# Mutating a nanobody against a dinitrogenase cofactor biosynthesis protein

The starting design was a 113-residue nanobody, modelled with its three CDR loops against a strand and helix surface of the target. That target was a dinitrogenase iron-molybdenum cofactor biosynthesis domain-containing protein from Acidobacteriota, possibly just one domain of it.

Target sequence: MKRIAIPLVGGKFSEHFGGAEQFALVAVDETTKKPTSIEVTAAPPHARGAFPAWLRERRVDAVIVGGIGGRASSMFSAYGIDVVTGVAGGDPAVLATAYVAGELSSRGSRCEGGHLHDCDHHEHP

Starting nanobody: QVQLVESGGGLVQPGRSLRLSCAASGYPIGLYSKAWYRQAPGKQRELVASINFLGSTNYADSVKGRFTISRDNGKNTVYLQMNSLKPEDTAVYYCNVGYGVYWGQGTQVTVSS

Here is the predicted structure of the unmutated complex.
């Protein structure tokens, strides 16, 4: 069983990891490659390292995002949590299933290229 | 693999109603977001209505107040209730699951005098 975290704003995929209001935590059966459950829960209060630490406590194996700041990315790396970046959107069950099936890969962070200041300077992702 | 079969289309007079059904087989679709699209001749396919994995709905402006999307996870089916039909609603209607991943073959709706 793999557990995949997908950030949400307004019930939809959030392109920006640090801006998430909620997370969809999708459980995927590794044998069938099918989703078995989705739990939607509020993101923790903003604090230094709160989002990555909170996801680690929930035994998350991977996070699927559009863009993510360097601090949060480094924390996930240290925790051994995979991060897929450059995802523009999609249904959480579809995204999580594609990840487990090896059909989803990073396309570069949407924060790359210097256009979005919040990704690297978000105080509490 | 999910297979989607639409039904309930047909020829109707303006002002009448139709109920489209999209029956899914192969896997339960309850965890996925679902939608109805339509395509009229010579036009691009457009979103008509959606119901996301949380049950939140969204509608195209041209159908708000007339169409209702709903789901029955127990029957593995999504519905489109179409009331007060107009000639401009004439199109092939497609069921979609997973935001563009799984598509039905479509059902024709024709609204004409």
């Amino acid at each position: 069983m793999k557990r995949i975290a997908i950030p949400l704003v307004g019930g939809k995929f959030s392109e920006h990891f640090g801006g998430a209001e909620q997370f969809a935590l999708v459980a995927v059966d590794e044998t069938t490659k099918k989703p078995t459950s989705i739990e939607v829960t509020a993101a923790p209060p903003h604090a230094r390292g709160a989002f990555p630490a909170w996801l680690r406590e929930r035994r998350v194996d991977a996070v699927i995002v559009g863009g993510i700041g360097g601090r949060a990315s480094s924390m996930f790396s240290a925790y051994g949590i995979d991060v897929v970046t450059g995802v523009a959107g999609g249904d959480p069950a579809v995204l999580a299933t594609a990840y487990v099936a090896g059909e989803l890969s990073s396309r570069g962070s949407r924060c790359e290229g210097g256009h979005l200041h919040d990704c690297d300077h978000h105080e509490h992702p | 693999q999910v297979q989607l079969v639409e039904s309930g289309g047909g020829l109707v007079q303006p002002g009448r109603s139709l109920r489209l059904s999209c029956a899914a087989s192969g896997y339960p679709i309850g965890l996925y977001s679902k939608a109805w699209y339509r395509q009229a001749p010579g036009k691009q396919r457009e979103l008509v209505a959606s119901i996301n994995f949380l049950g939140s709905t969204n509608y195209a402006d041209s159908v708000k107040g007339r169409f209702t999307i709903s789901r029955d996870n127990g029957k593995n089916t999504v519905y489109l209730q179409m009331n007060s039909l107009k000639p401009e609603d004439t199109a092939v209607y497609y069921c979609n699951v997973g935001y563009g991943v799984y598509w039905g073959q479509g059902t024709q709706v024709t609204v004409s005098s």

Every structure and outcome here comes from a model's predictions, not from an experiment. Residues are numbered sequentially along each chain, with no antibody numbering scheme.

In CDR1, the nanobody's Tyr27, Leu31 and Tyr32 gathered around the target's Pro35, while Ser33 hydrogen-bonded to the target's Asp91. In CDR2, Phe53 and Leu54 covered a greasy patch formed by the target's Leu8, Ile38, Val40 and Pro92. In CDR3, Tyr99 and Val101 sat by the start of a target helix.

Each design was built on the best so far, called the template, and compared with it. Mutations were always in the nanobody.

## Lysine in place of Tyr99

Tyr99 rested against the target's Gly90 and Asp91. Putting lysine there was predicted to diminish binding sharply, and the model could not place the nanobody with confidence. A positive charge might seem a natural partner for Asp91, but it apparently did not make up for the ring.

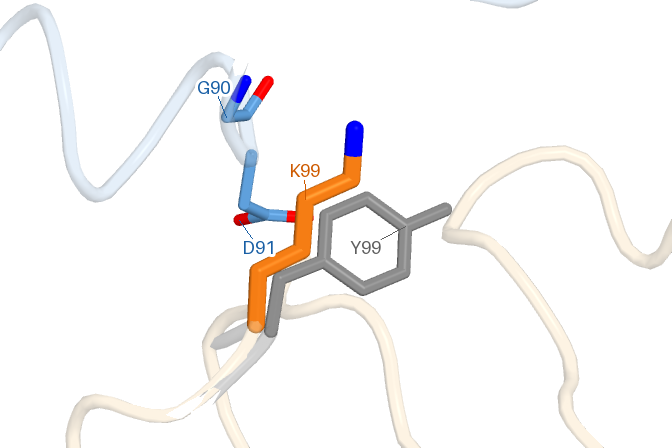
Lysine in place of Tyr99, laid onto the template's pose near Gly90 and Asp91, with the old side chain gray, the new one orange and target residues blue. Throughout, dashed lines are the polar contacts of just the one model drawn; some don't hold up in repeat predictions, and the text doesn't count them.

## Phenylalanine in place of Tyr27, arginine in place of Leu54

Tyr27 lay against the target's Lys34 and Pro35, hydrogen-bonding to the latter's backbone, and Leu54 touched the target's Val40. A large loss of binding was predicted for this pair. No reliable pose emerged. Arginine is a poor chemical match for valine, though the missing tyrosine hydroxyl could also have contributed.

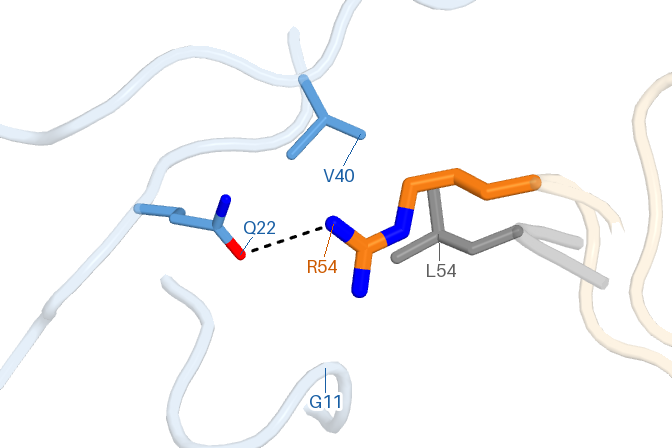
Arginine in place of Leu54, with the target's Gly11, Gln22 and Val40.

## Isoleucine in place of Leu31, lysine in place of Tyr99

Leu31 ran along the target from Pro35 to Ile38, and Tyr99 met Gly90 and Asp91. Together, the mutations were predicted to diminish binding severely, leaving the docking uncertain. Lysine had done as much alone, so this revealed little about isoleucine.

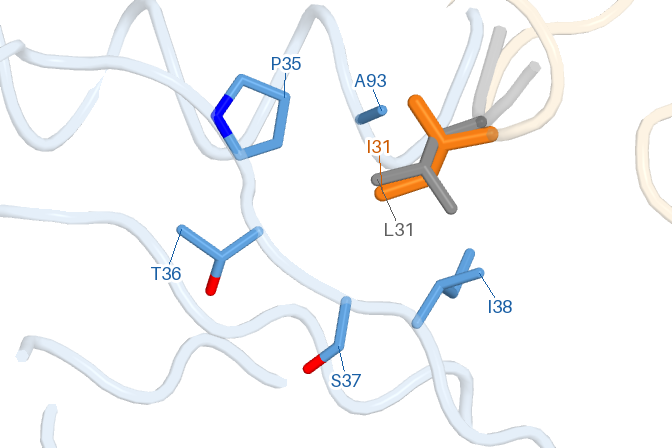
Isoleucine in place of Leu31, with the target's Pro35, Thr36, Ser37, Ile38 and Ala93.

## Arginine in place of Tyr32, histidine in place of Ser33

Tyr32 contacted the target's Pro35 and Ala93, while Ser33 bonded to Asp91 through both backbone and side chain. Predicted binding fell steeply, and no convincing complex formed. Arginine may have been too polar for its surroundings, or histidine too bulky.

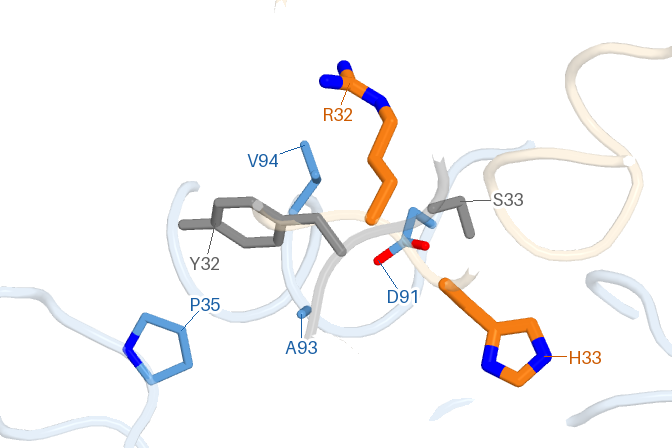
Arginine in place of Tyr32 and histidine in place of Ser33, with the target's Pro35, Asp91, Ala93 and Val94.

## Valine in place of Tyr27

This design changed only Tyr27, the partner of the target's Lys34 and Pro35. It was predicted to leave binding about the same, and the template stayed. Valine made no lasting contact with the target, suggesting that the tyrosine's ring and hydrogen bond were dispensable here.

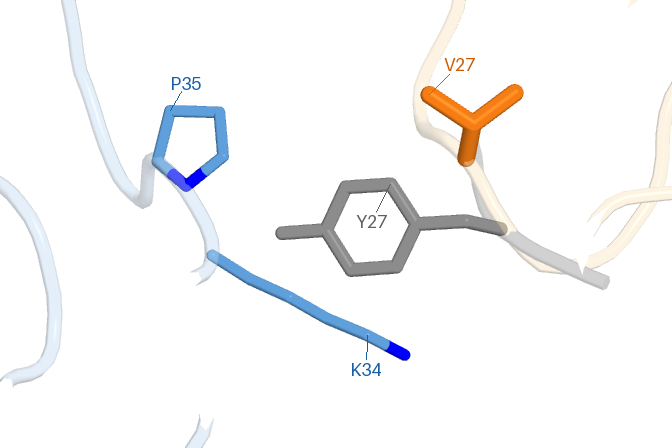
Valine in place of Tyr27, with the target's Lys34 and Pro35.

## Phenylalanine in place of Tyr32, asparagine in place of Ser33

These mutations again replaced the ring against the target's Pro35 and Ala93 and the serine bonded to Asp91. They were predicted to boost binding greatly, and the design became the template.

Phe32 kept the old contacts and added the target's Asp91 and Val94. Asn33 preserved the hydrogen bonding and also nestled against Asp91. Elsewhere, the nanobody's Gly26 gained a backbone hydrogen bond to Lys34, Tyr27 lost its bond to Pro35 but reached Thr97, and Phe53 traded Leu8 for Val40. Shedding the hydroxyl may have let the ring settle into a nonpolar spot, but the credit belongs to the pair.

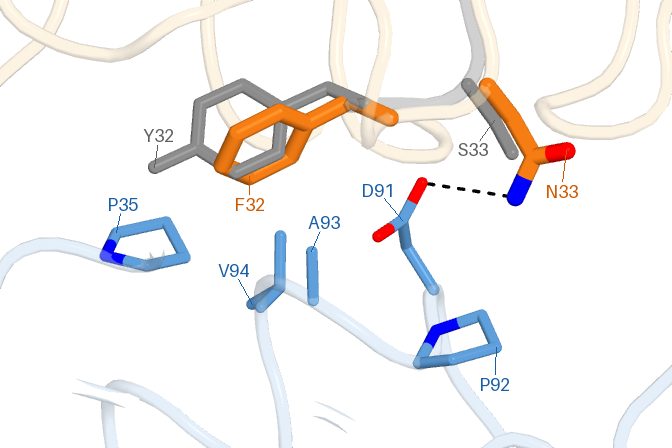
Phenylalanine in place of Tyr32 and asparagine in place of Ser33, with the target's Pro35, Asp91, Pro92, Ala93 and Val94.

## Leucine in place of Pro28

Pro28 leaned on the target's Lys34. The model predicted that leucine would boost binding, so it was carried into the template. Leu28 had no consistent target contact, and Tyr27 left the target's Thr97. The contacts did not explain the gain, although removing proline may have relaxed the loop.

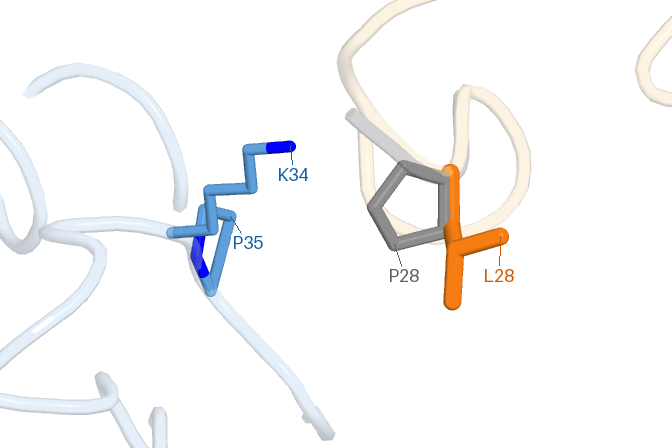
Leucine in place of Pro28, with the target's Lys34 and Pro35.

## Methionine in place of Phe32, arginine in place of Asn33

Phe32 sat among the target's Pro35, Asp91, Ala93 and Val94, with Asn33 bonded to Asp91. Replacing both was predicted to diminish binding drastically. The model found no dependable pose. Methionine lacks the ring's flat, rigid face, and arginine may have been too long to engage an aspartate so close by.

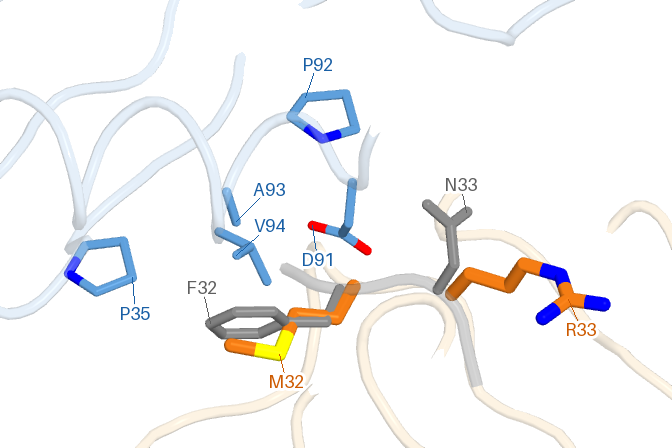
Methionine in place of Phe32 and arginine in place of Asn33, laid onto the template's pose near the target's Pro35, Asp91, Pro92, Ala93 and Val94.

## Histidine in place of Phe32

Here the ring spanning the target's Pro35, Asp91, Ala93 and Val94 was changed alone. The prediction was for much weaker binding. His32 hydrogen-bonded to Asp91 and still touched Ala93 and Val94, but lost Pro35. Bridging the proline and the helix with a larger, nonpolar ring seemed to matter more than an extra hydrogen bond.

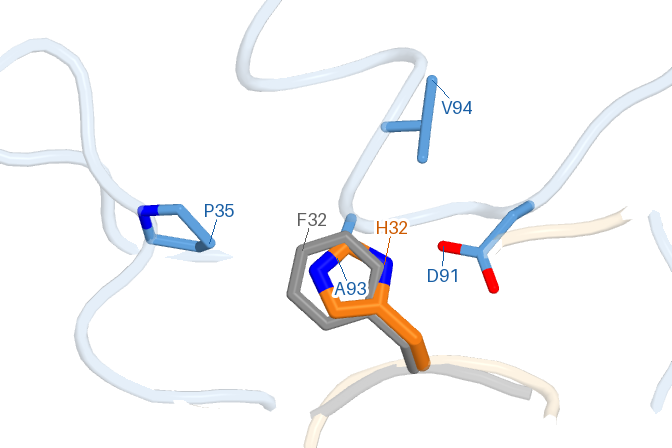
Histidine in place of Phe32, with the target's Pro35, Asp91, Ala93 and Val94.

## Tyrosine in place of Leu31, lysine in place of Asn33

Leu31 lined the target's Pro35 to Ile38, and Asn33 held Asp91. This combination was predicted to diminish binding heavily, and its position on the target was unresolved. Either larger side chain could have crowded the interface. Once more, offering Asp91 a positive charge brought no evident reward.

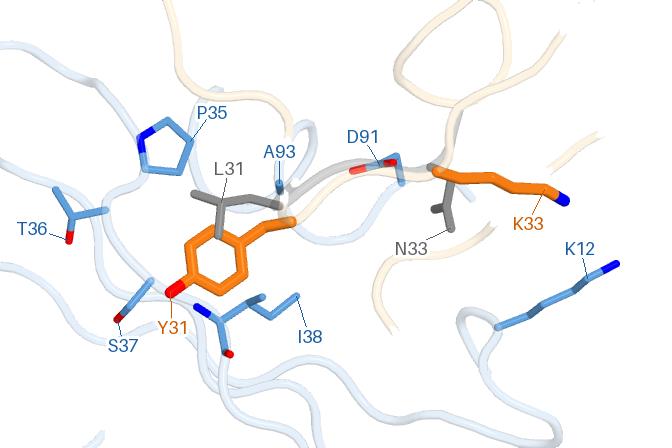
Tyrosine in place of Leu31 and lysine in place of Asn33, laid onto the template's pose near target residues including Pro35, Ile38 and Asp91.

## Isoleucine in place of Leu31, serine in place of Phe32

Leu31 and Phe32 shared the target's Pro35, extending toward Ile38 and the helix respectively. Expected binding dropped far below the template's.

Ile31 touched Pro35, Ile38 and Ala93 but gave up Thr36 and Ser37. Ser32 offered only a hydrogen bond to Asp91. Tyr27 also lost the target's Lys34, and Asn33 its side-chain bond to Asp91. Given the histidine result, losing the ring was a likely cause, though isoleucine may have added to it.

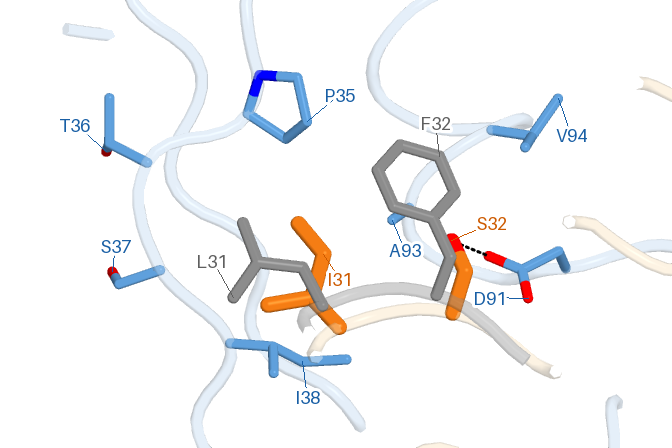
Isoleucine in place of Leu31 and serine in place of Phe32, with target residues including Pro35, Ile38, Asp91 and Val94.

## Serine in place of Asn52, aspartate in place of Tyr99

Asn52, in CDR2, had no regular target contact, while Tyr99 lay on the target's Gly90 and Asp91. The two mutations were predicted to boost binding, and both entered the template.

Ser52 stayed clear of the target too. Asp99 pressed against Asp91 and hydrogen-bonded to its backbone, despite bringing like charges together, while Asn33 lost its side-chain bond to Asp91. The new bond may have helped, or serine may have acted indirectly, since neither mutation was tried alone.

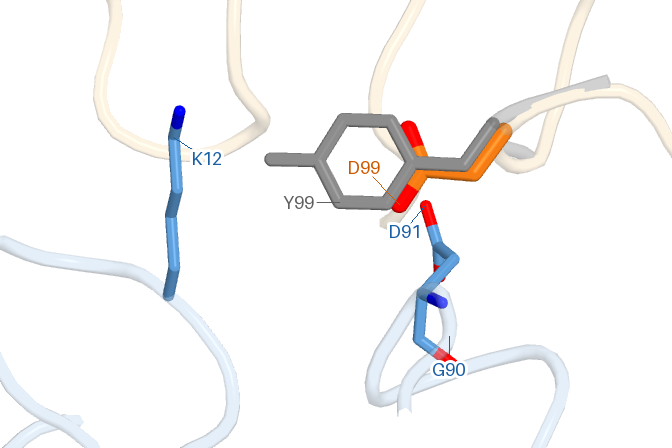
Aspartate in place of Tyr99, with the target's Lys12, Gly90 and Asp91.

## Glutamate in place of Asp99

Asp99 touched the target's Asp91 and bonded to its backbone. Lengthening it to glutamate made little difference to predicted binding, so aspartate stayed. Glu99 remained against Asp91, like charge included, but lacked the hydrogen bond. That bond was therefore probably not essential, and the contacts left it unclear why an acid suited this position.

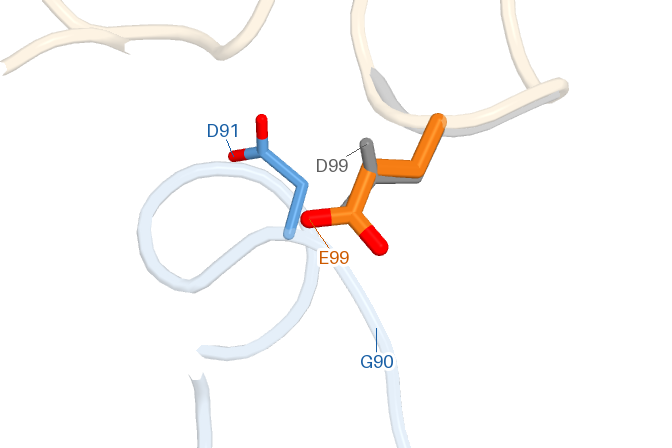
Glutamate in place of Asp99, with the target's Gly90 and Asp91.

## Leucine in place of Val101, aspartate in place of Tyr102

Val101 sat on the target's Val94, which Tyr102 only grazed. The changes were predicted to diminish binding substantially. Leu101 still met Val94, Asp102 made no stable contact, and Tyr27 came away from the target's Lys34 and Pro35. That loss in another loop suggested that one or both mutations had disturbed how CDR1 sat.

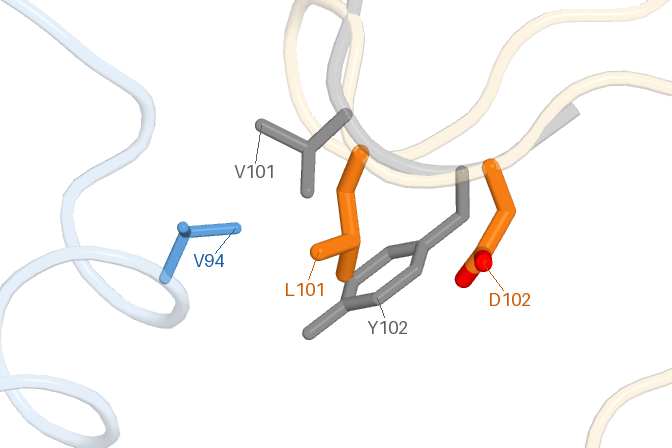
Leucine in place of Val101 and aspartate in place of Tyr102, with the target's Val94.

## Leucine in place of Phe32 and of Phe53

Phe32 bridged the target's Pro35 and helix, and Phe53 covered its Ile38, Val40 and Pro92. With leucine at both positions, predicted binding plunged and no trustworthy pose remained. Hydrophobicity alone was apparently not enough, and at least one site seemed to need a ring's size or shape.

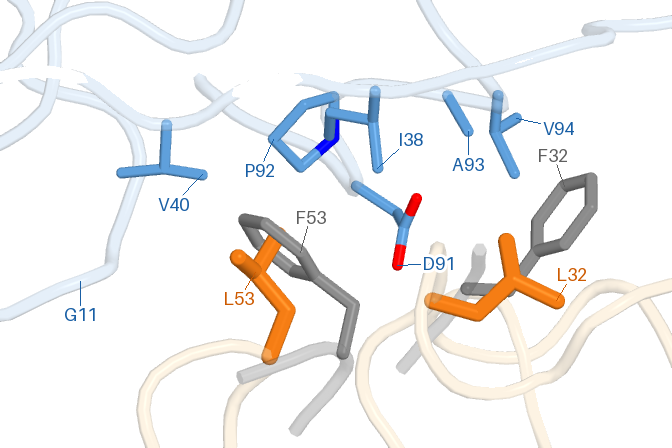
Leucine in place of Phe32 and Phe53, with target residues including Ile38, Val40, Pro92, Ala93 and Val94.

## Serine in place of Phe32, threonine in place of Asp99

Both original residues touched the target's Asp91, with Phe32 also reaching Pro35, Ala93 and Val94. This design was predicted to diminish binding by a wide margin.

Ser32 again only hydrogen-bonded to Asp91, and Thr99 merely brushed it. Gly26 and Tyr27 let go of the target's Lys34, and Asn33 no longer packed against Asp91. The missing ring could account for much of this, leaving threonine's own effect unknown.

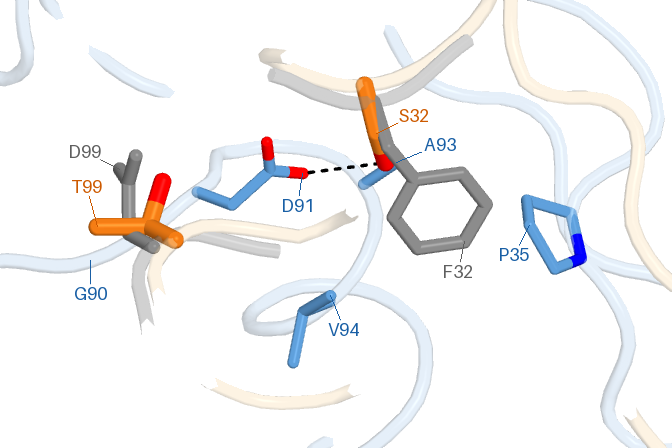
Serine in place of Phe32 and threonine in place of Asp99, with the target's Pro35, Gly90, Asp91, Ala93 and Val94.

## Methionine in place of Tyr27 and of Phe53

Tyr27 contacted the target's Lys34 and Pro35, and Phe53 its Ile38, Val40 and Pro92. The methionines were predicted to diminish binding, though less severely than the other losses.

Met27 drifted off the target, while Met53 kept Ile38 and Pro92 but missed Val40. Gly26 lost its bond to Lys34, and Asn33 its packing against Asp91. Since valine had been tolerated at position 27 in the starting design, thinner coverage at position 53 was a plausible cause.

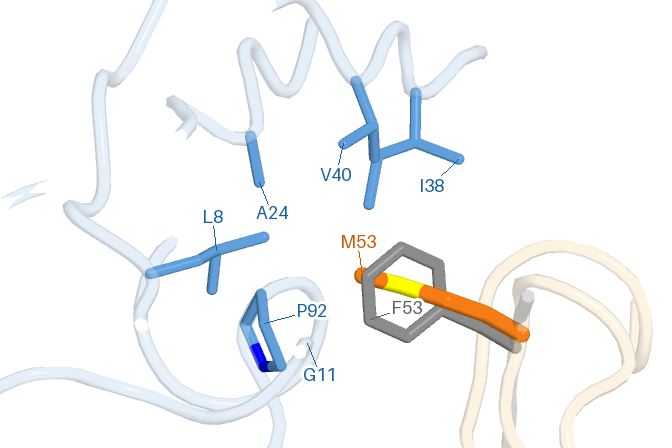
Methionine in place of Phe53, with target residues including Ile38, Val40 and Pro92.

## The best design

The best design carried leucine in place of Pro28, phenylalanine in place of Tyr32, asparagine in place of Ser33, serine in place of Asn52 and aspartate in place of Tyr99. Together they were predicted to boost binding far above the start, with a confidently modelled interface.

Final nanobody: QVQLVESGGGLVQPGRSLRLSCAASGYLIGLFNKAWYRQAPGKQRELVASISFLGSTNYADSVKGRFTISRDNGKNTVYLQMNSLKPEDTAVYYCNVGDGVYWGQGTQVTVSS

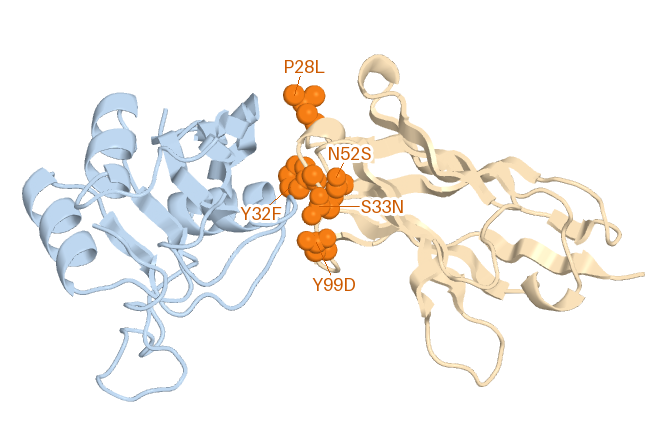
The final complex, with the target pale blue, the nanobody pale orange and the side chains that differ from the start as orange spheres.

## What this target wants from a binder

Above all, the predictions favor phenylalanine at nanobody position 32, bridging the target's Pro35 to Ala93 and Val94. Beside it, they favor a compact polar residue such as asparagine at 33, with its backbone bonded to the target's Asp91. Position 99 suits either aspartate or glutamate, despite the nearby like charge.

The remaining interface is largely nonpolar. Leu31 lines the target's Pro35 to Ile38, Phe53 and Leu54 cover the patch around Ile38 and Val40, and Val101 meets Val94. These are sensible to keep, along with Tyr102, though each was only changed in combination. At the edge, Gly26 bonds to the target's Lys34, position 27 appears more forgiving, and leucine is preferred to proline at 28.

The predictions argue against trading the ring at 32 for a polar side chain, even one that gains a hydrogen bond. They also discourage aiming lysine or arginine at the target's Asp91, since every design that did so lost a confident pose.